The target is a glutaredoxin domain-containing protein from Bacillales.

Target sequence: MEKEITLYTSAMCPVCSMVREFLTTMSLEYKEINVDLNPVALIKLVRKTRRLSVPQTNINEEWIFGFDPARMLEVLNSD

Starting nanobody (VHH), numbered sequentially along the chain: QVQLQESGGGLVQPGGSLRLSCAASGFTIRGYSFSWVRQAPGEGREWVSYIFVETNFTYYADSVKGRFTIARDNVKNTLYLLMDSLKSDDTAVYYCARVLEDVYLGTNDDEYDVWGQGTQVTVSS

The predicted pose of the binder on its target:
Amino acid sequence: MEKEITLYTSAMCPVCSMVREFLTTMSLEYKEINVDLNPVALIKLVRKTRRLSVPQTNINEEWIFGFDPARMLEVLNSD
Amino acid sequence: QVQLQESGGGLVQPGGSLRLSCAASGFTIRGYSFSWVRQAPGEGREWVSYIFVETNFTYYADSVKGRFTIARDNVKNTLYLLMDSLKSDDTAVYYCARVLEDVYLGTNDDEYDVWGQGTQVTVSS
């Protein structure tokens, strides 16, 4: 079953770059939403997660905050 | 008891090389992430490098990229920092630290749950 991955980022975000690089090295496709360019997306994100900070990654309805590769692997390997 | 112990520091000339070791005891390094963090005299801490051991994913500060290499040896339960082309700016106490669940490229105590005692690296002519 293919996992749906959405990555929320902002400009000048070194941790966002780590997440991008990790997903790329794992050959995972993802959708990126830059919250600087989409204030409606930022409002919806904060309402869902109660967090303003980026990166935030959604994998099939599970949220990962910051760069947490162990948690990402756990979610990617679950059904 | 969970511990990290650094070794391998010393005095080296500019352009020289050193290999730092970080021996872990009381736990296996697989499944964890680690950072090397350094602190020069009279300065704040500076994050240097990161590794997620299970996948060997590595990441570097711009100031050391291309000169430093972080590595792991699961058999010896040890992390390394291979430092080449050393400059005087690299003079610092180097710490290895185990990263908490939420990974950040920070230097604060609350971002890491295990710290080594540090090893001194001095680069001078």

All structures and effects on binding described here are computed predictions, not measurements.

Step 1 makes the substitution F57W in CDR2 of the starting design, the first parent. Phe57 lies against target Glu21, Phe22 and Phe67. The change is predicted to weaken binding greatly, and the parent is kept. No reliable binding mode emerges for the variant, which suggests that the larger indole does not fit the space occupied by the phenyl ring.

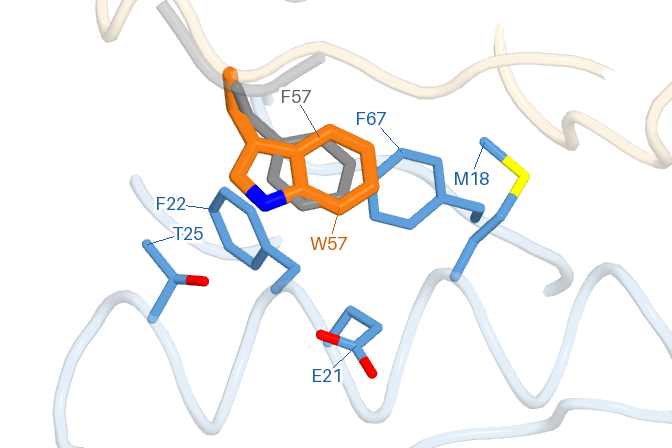
F57W, with the old side chain in gray, the new one in orange, and target Met18, Glu21, Phe22, Thr25 and Phe67 in blue. These views use one predicted model apiece and draw its polar contacts as dashes; a bond that most other predictions lack is treated as absent in the text.

Step 2 introduces E54M in CDR2, where Glu54 only grazes target Leu73. The substitution is predicted to be neutral and is not retained. Methionine makes the same marginal contact, so the position is probably too peripheral for added hydrophobicity to matter.

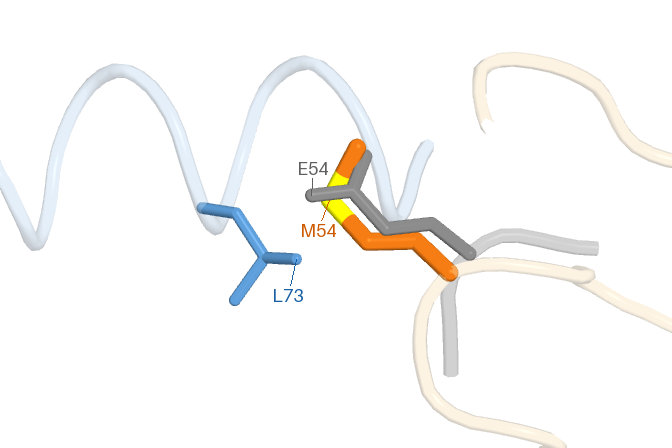
E54M beside target Leu73.

Step 3 tests V103I in CDR3. Val103 rests on target Phe67, and their backbones share a hydrogen bond. Computed binding is essentially unchanged, so valine stays. Ile103 still meets Phe67 but lacks the hydrogen bond, while binder Phe57 gains contact with target Thr25. The loss and the gain may roughly cancel.

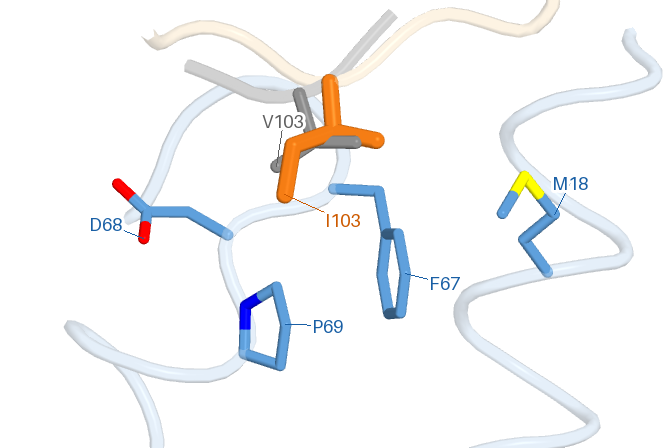
V103I with target Met18, Phe67, Asp68 and Pro69.

In step 4, D102S replaces a CDR3 aspartate that sits close to the similarly charged target Asp68. Predicted affinity increases, and the variant becomes the parent. Ser102 forms a hydrogen bond to the backbone of target Phe65, and binder Tyr104 settles against target Gly66. The likely benefit is twofold: repulsion between carboxylates disappears, and a short hydroxyl-bearing side chain engages the target's main chain.

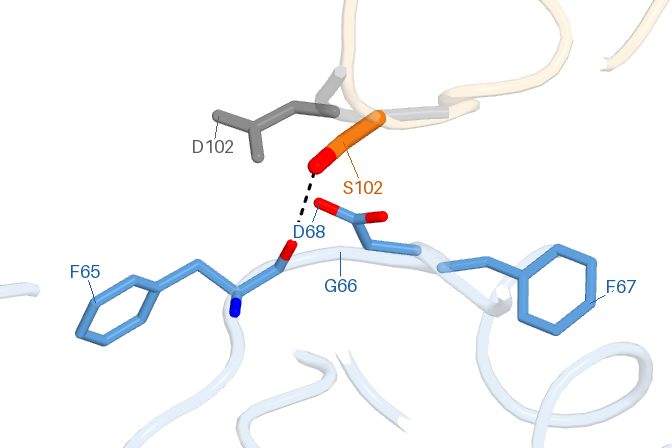
D102S with target Phe65, Gly66, Phe67 and Asp68.

Step 5 makes Y50K in CDR2, where the tyrosine contacts target Met18 and Phe67. Computed binding goes down sharply, and the substitution is discarded. The variant cannot be placed on the target with confidence. Lysine probably fits poorly because it removes a broad ring and brings a charge up to nonpolar side chains.

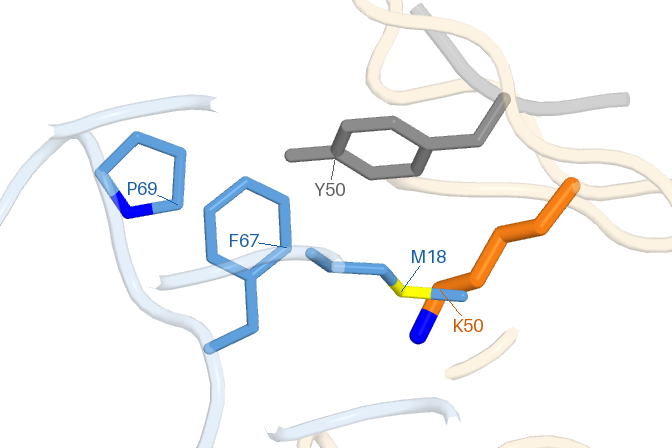
Y50K with target Met18, Phe67 and Pro69.

Step 6, Y59D, alters the CDR2 tyrosine that lies over target Met18 and Glu21. It is predicted to be strongly deleterious, leaving the parent in place. There is no dependable complex to inspect, but aspartate would be expected to cover less of Met18 and to put a negative charge near that of Glu21.

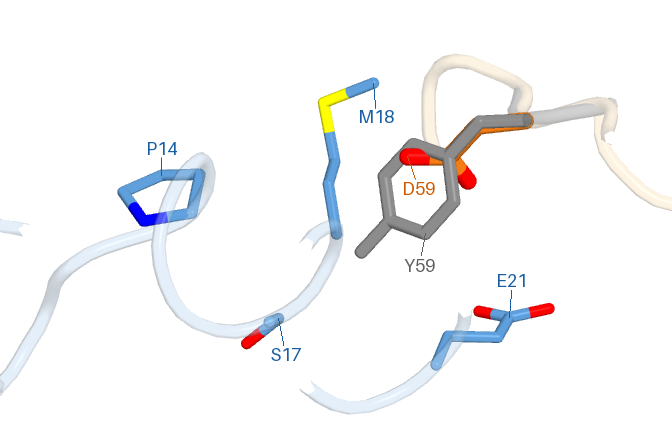
Y59D superimposed on the parent's pose, with target Pro14, Ser17, Met18 and Glu21.

Step 7 returns to Tyr50 and its contacts with target Met18 and Phe67, this time with Y50M. The variant is predicted to bind far worse and is dropped. Its position on the target is again uncertain. Since an uncharged, hydrophobic replacement also fares badly, charge alone is unlikely to explain the lysine result, and the site seems to need the shape or hydroxyl of tyrosine.

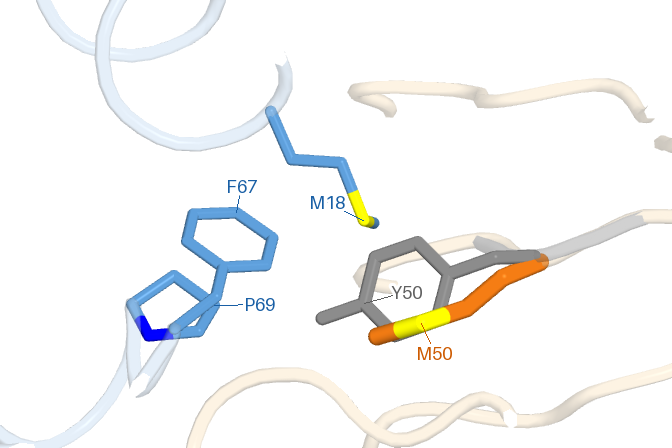
Y50M superimposed on the parent's pose, with target Met18, Phe67 and Pro69.

In step 8, F57Q places a polar amide where the ring meets target Glu21, Phe22 and Phe67. Predicted affinity decreases, and Phe57 is kept. The nanobody adopts a different pose, in which Gln57 merely brushes target Met12. Together with the tryptophan variant, this suggests that the original orientation depends on a nonpolar side chain of about phenylalanine's size.

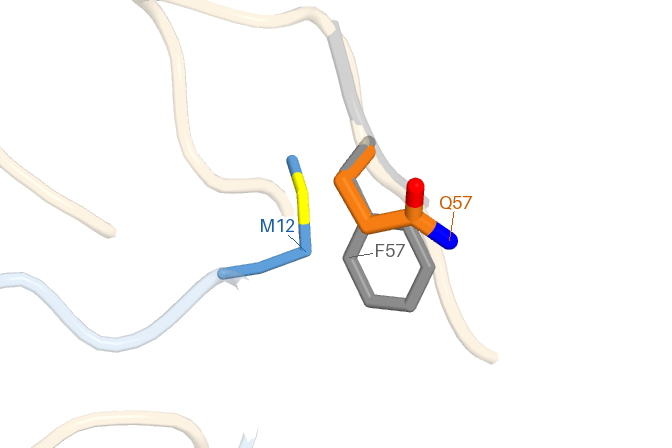
F57Q near target Met12, with the parent superimposed on the variant's pose.

Step 9 applies F52M to the CDR2 phenylalanine that covers target Pro69, Ala70 and Leu73. This is predicted to weaken binding severely and is not adopted. No well-defined complex is obtained. A flexible methionine presumably cannot reproduce the flat surface that the ring presents to this helical patch.

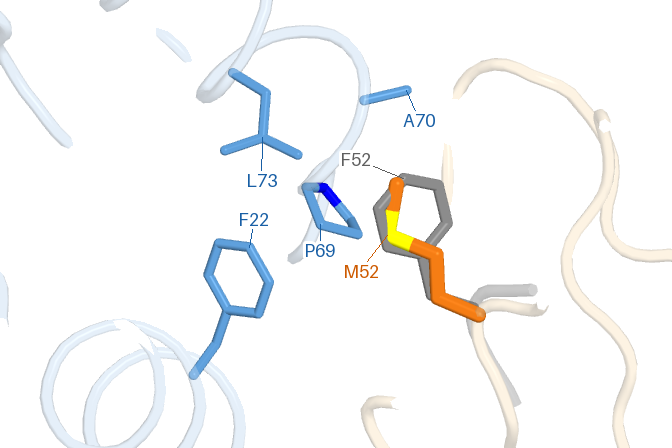
F52M with target Phe22, Pro69, Ala70 and Leu73.

Step 10 tries F52W at the same position, facing target Pro69, Ala70 and Leu73. Computed binding falls steeply, so Phe52 remains. This variant also lacks a trustworthy pose. Aromatic character alone appears insufficient, and the fused rings of tryptophan may be too wide for the site.

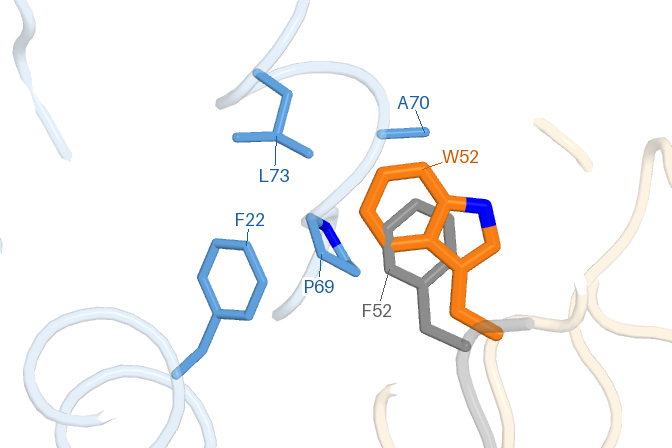
F52W with target Phe22, Pro69, Ala70 and Leu73.

Step 11 introduces L105D in CDR3, where the parent's leucine contacts target Pro14, Val15 and Met18. The substitution is predicted to be beneficial and is carried forward with D102S. Asp105 keeps only a glancing contact with Val15. Elsewhere, binder Trp47 now meets target Met18 and binder Ser102 meets target Gly66, while binder Tyr59 and Val103 lose their contacts with target Glu21 and Met18, respectively. These shifts do not clearly explain the gain, although they hint that the loop has resettled.

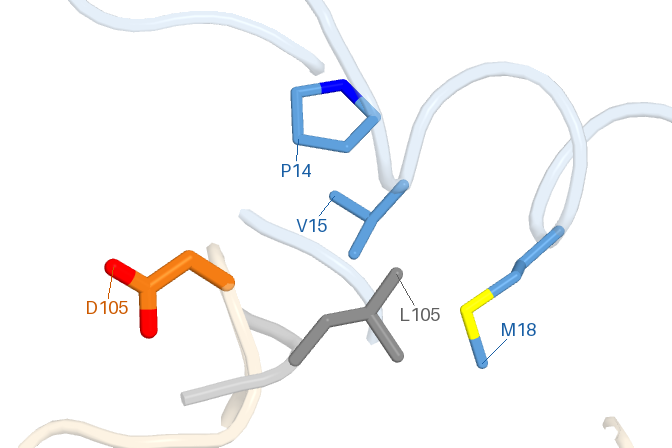
L105D with target Pro14, Val15 and Met18.

In step 12, G106L adds a side chain to the adjacent CDR3 glycine, which has no consistent contact with the target. Computed binding goes up, making this variant the parent. Leu106 lies against target Met18, which binder Trp47 no longer contacts. Binder Tyr59 regains target Glu21, and binder Ser102 and Tyr104 reach target Asp68 and Ser53, respectively. Leucine plausibly supplies the hydrophobic cover for Met18 that position 105 once gave, and replacing glycine may also steady the loop.

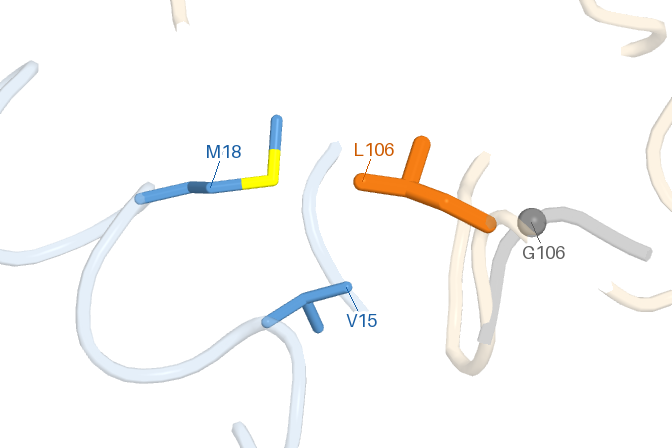
G106L with target Val15 and Met18.

Step 13 repeats F52M in the parent that now carries Asp105 and Leu106, with Phe52 still on target Pro69, Ala70 and Leu73. The variant is predicted to bind worse and is set aside. This time a pose is obtained, in which Met52 holds Pro69 and Ala70 but loses Leu73. The penalty is milder than in step 9, perhaps because the altered CDR3 helps anchor the nanobody, yet the ring still appears to cover this patch better.

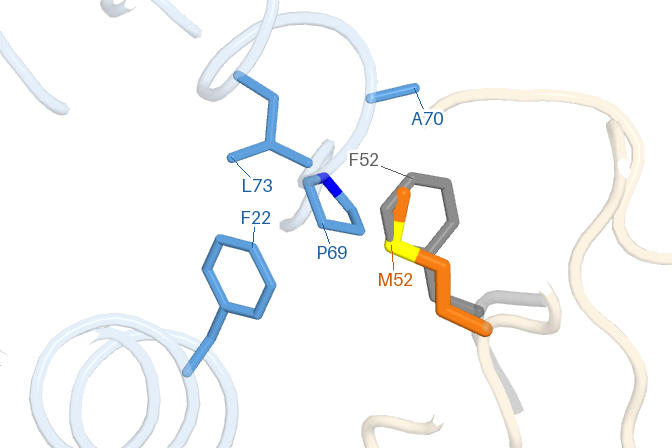
F52M in the updated parent, with target Phe22, Pro69, Ala70 and Leu73.

Step 14 makes Y104R in CDR3, where the tyrosine spans target Ser53, Val54, Phe65 and Gly66. Predicted affinity stays about level, and the parent is unchanged. Arg104 only skims target Val15 and Gly66. The contacts do not explain why the lost packing costs so little; the tyrosine may contribute less than its footprint implies.

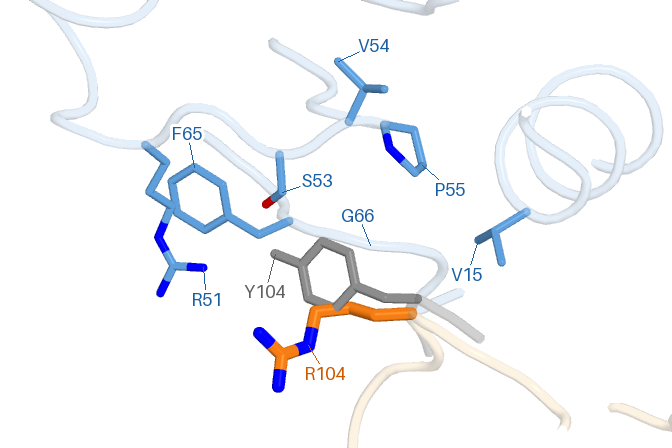
Y104R with target Val15, Arg51, Ser53, Val54, Pro55, Phe65 and Gly66.

Step 15 tests V103L, at a residue that in this parent engages target Phe67 through a hydrogen bond between backbones. The change is predicted to be neutral and is not kept. Leu103 preserves that bond, and binder Ser102 adds one to the Phe67 backbone. As neither isoleucine nor leucine shifts the outcome, the exact shape of the aliphatic side chain seems to matter little here.

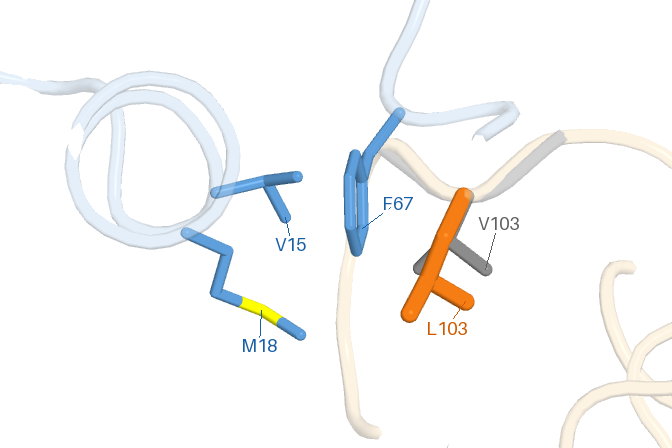
V103L with target Val15, Met18 and Phe67.

In step 16, E101P replaces a CDR3 glutamate that lightly touches target Phe67 and Asp68. It is predicted to strengthen binding and joins the parent. Pro101 itself stays at the fringe of target Phe67, Asp68 and Pro69, but contacts form further along the loop: binder Val103 with target Phe67, binder Tyr104 with target Pro55, and binder Asp105 with target Pro14. Proline may hold CDR3 in a favorable conformation, and removing another negative charge near Asp68 could also help. This substitution does not separate the two effects.

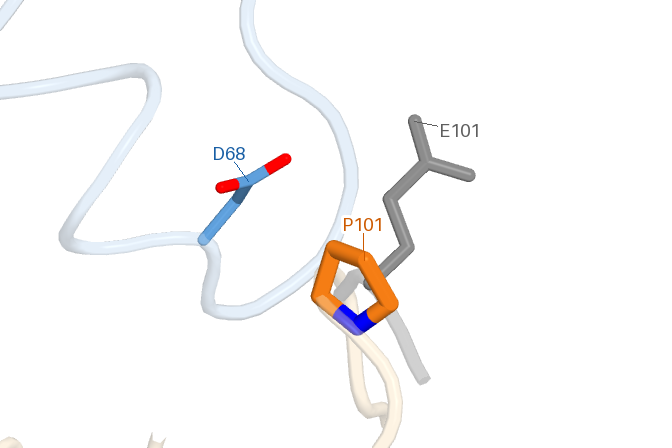
E101P beside target Asp68.

Step 17 moves to CDR1 with S33G, where the serine makes only a faint contact with target Pro69. Computed binding hardly moves, and serine is retained. Gly33 has no persistent partner on the target, suggesting that the original contact adds little.

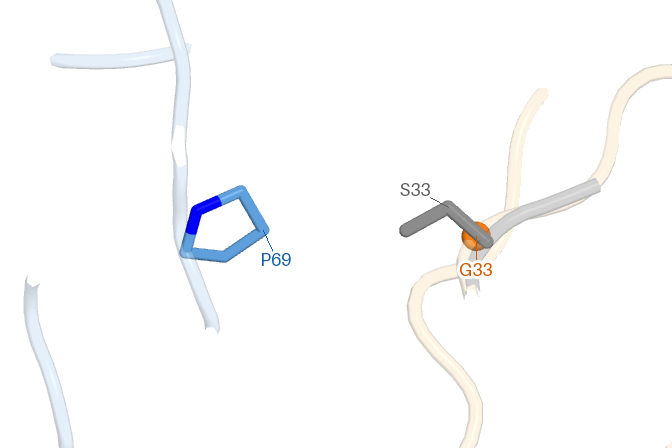
S33G beside target Pro69.

Step 18 introduces S102Y. In the parent, Ser102 hydrogen-bonds to the backbone of target Phe65 and sits against target Asp68. The substitution is predicted to be deleterious and is rejected. Tyr102 keeps the Asp68 contact but loses the hydrogen bond, probably because its hydroxyl is held too far from the binder's main chain to take the place of serine's.

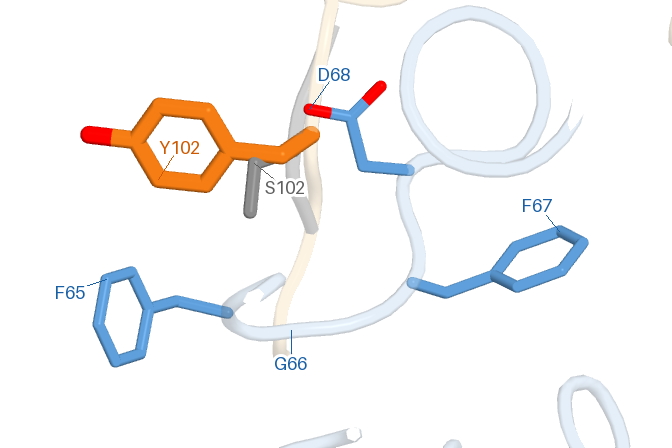
S102Y with target Phe65, Gly66, Phe67 and Asp68.

Step 19, F52Y, adds a hydroxyl to the ring that now contacts target Phe22, Pro69, Ala70 and Leu73. The variant is predicted to bind about as well as the parent, which is kept. Tyr52 maintains contact with Pro69, Ala70 and Leu73 but not Phe22, and binder Thr55 loses its contact with Leu73. Set beside methionine and tryptophan, this result points to a single six-membered ring as the feature that suits the site.

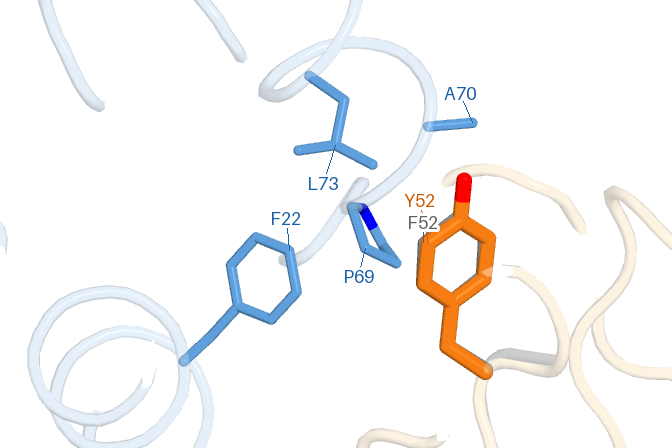
F52Y with target Phe22, Pro69, Ala70 and Leu73.

The best design overall is the parent established in step 16, E101P/D102S/L105D/G106L. It differs from the starting nanobody only in CDR3 and is predicted to bind far better, with a confidently modelled interface.

Final sequence: QVQLQESGGGLVQPGGSLRLSCAASGFTIRGYSFSWVRQAPGEGREWVSYIFVETNFTYYADSVKGRFTIARDNVKNTLYLLMDSLKSDDTAVYYCARVLPSVYDLTNDDEYDVWGQGTQVTVSS

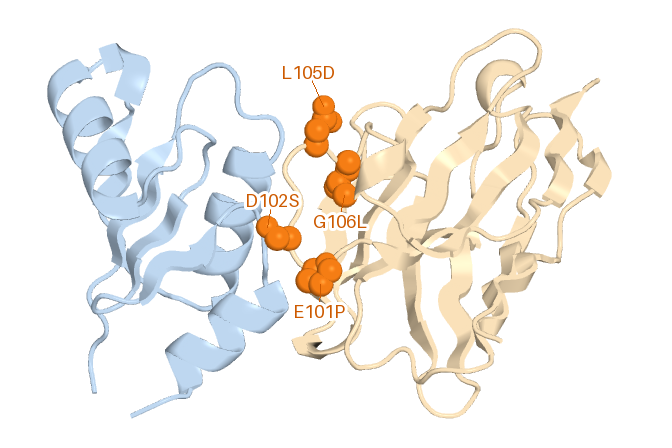
The whole final complex, with the target in pale blue, the binder in pale orange, and side chains that differ from the start as orange spheres.

For this target, the predictions favor a binder that lays aromatic CDR2 side chains over a largely hydrophobic surface. Binder Tyr50 covers target Met18 and Phe67, binder Phe57 meets target Glu21, Phe22 and Phe67, and binder Tyr59 lies on target Met18 and Glu21. Position 52 takes phenylalanine or tyrosine against target Pro69, Ala70 and Leu73. These rings appear to carry the interface: every nonaromatic replacement tried lowers predicted affinity, as does tryptophan at 52 or 57.

In CDR3, the predictions favor a loop that hydrogen-bonds to the target backbone from Phe65 to Phe67, with proline at 101, a small hydrogen-bonding serine at 102, and leucine at 106 to cover target Met18. Aspartate is preferred to leucine at 105, for reasons that remain unclear. Position 103 accepts valine, isoleucine or leucine, and positions 33, 54 and 104 tolerate the substitutions tried. The features to avoid are acidic side chains close to target Asp68, a bulky residue at binder position 102, and CDR2 side chains that give up the contacting rings or widen them to an indole.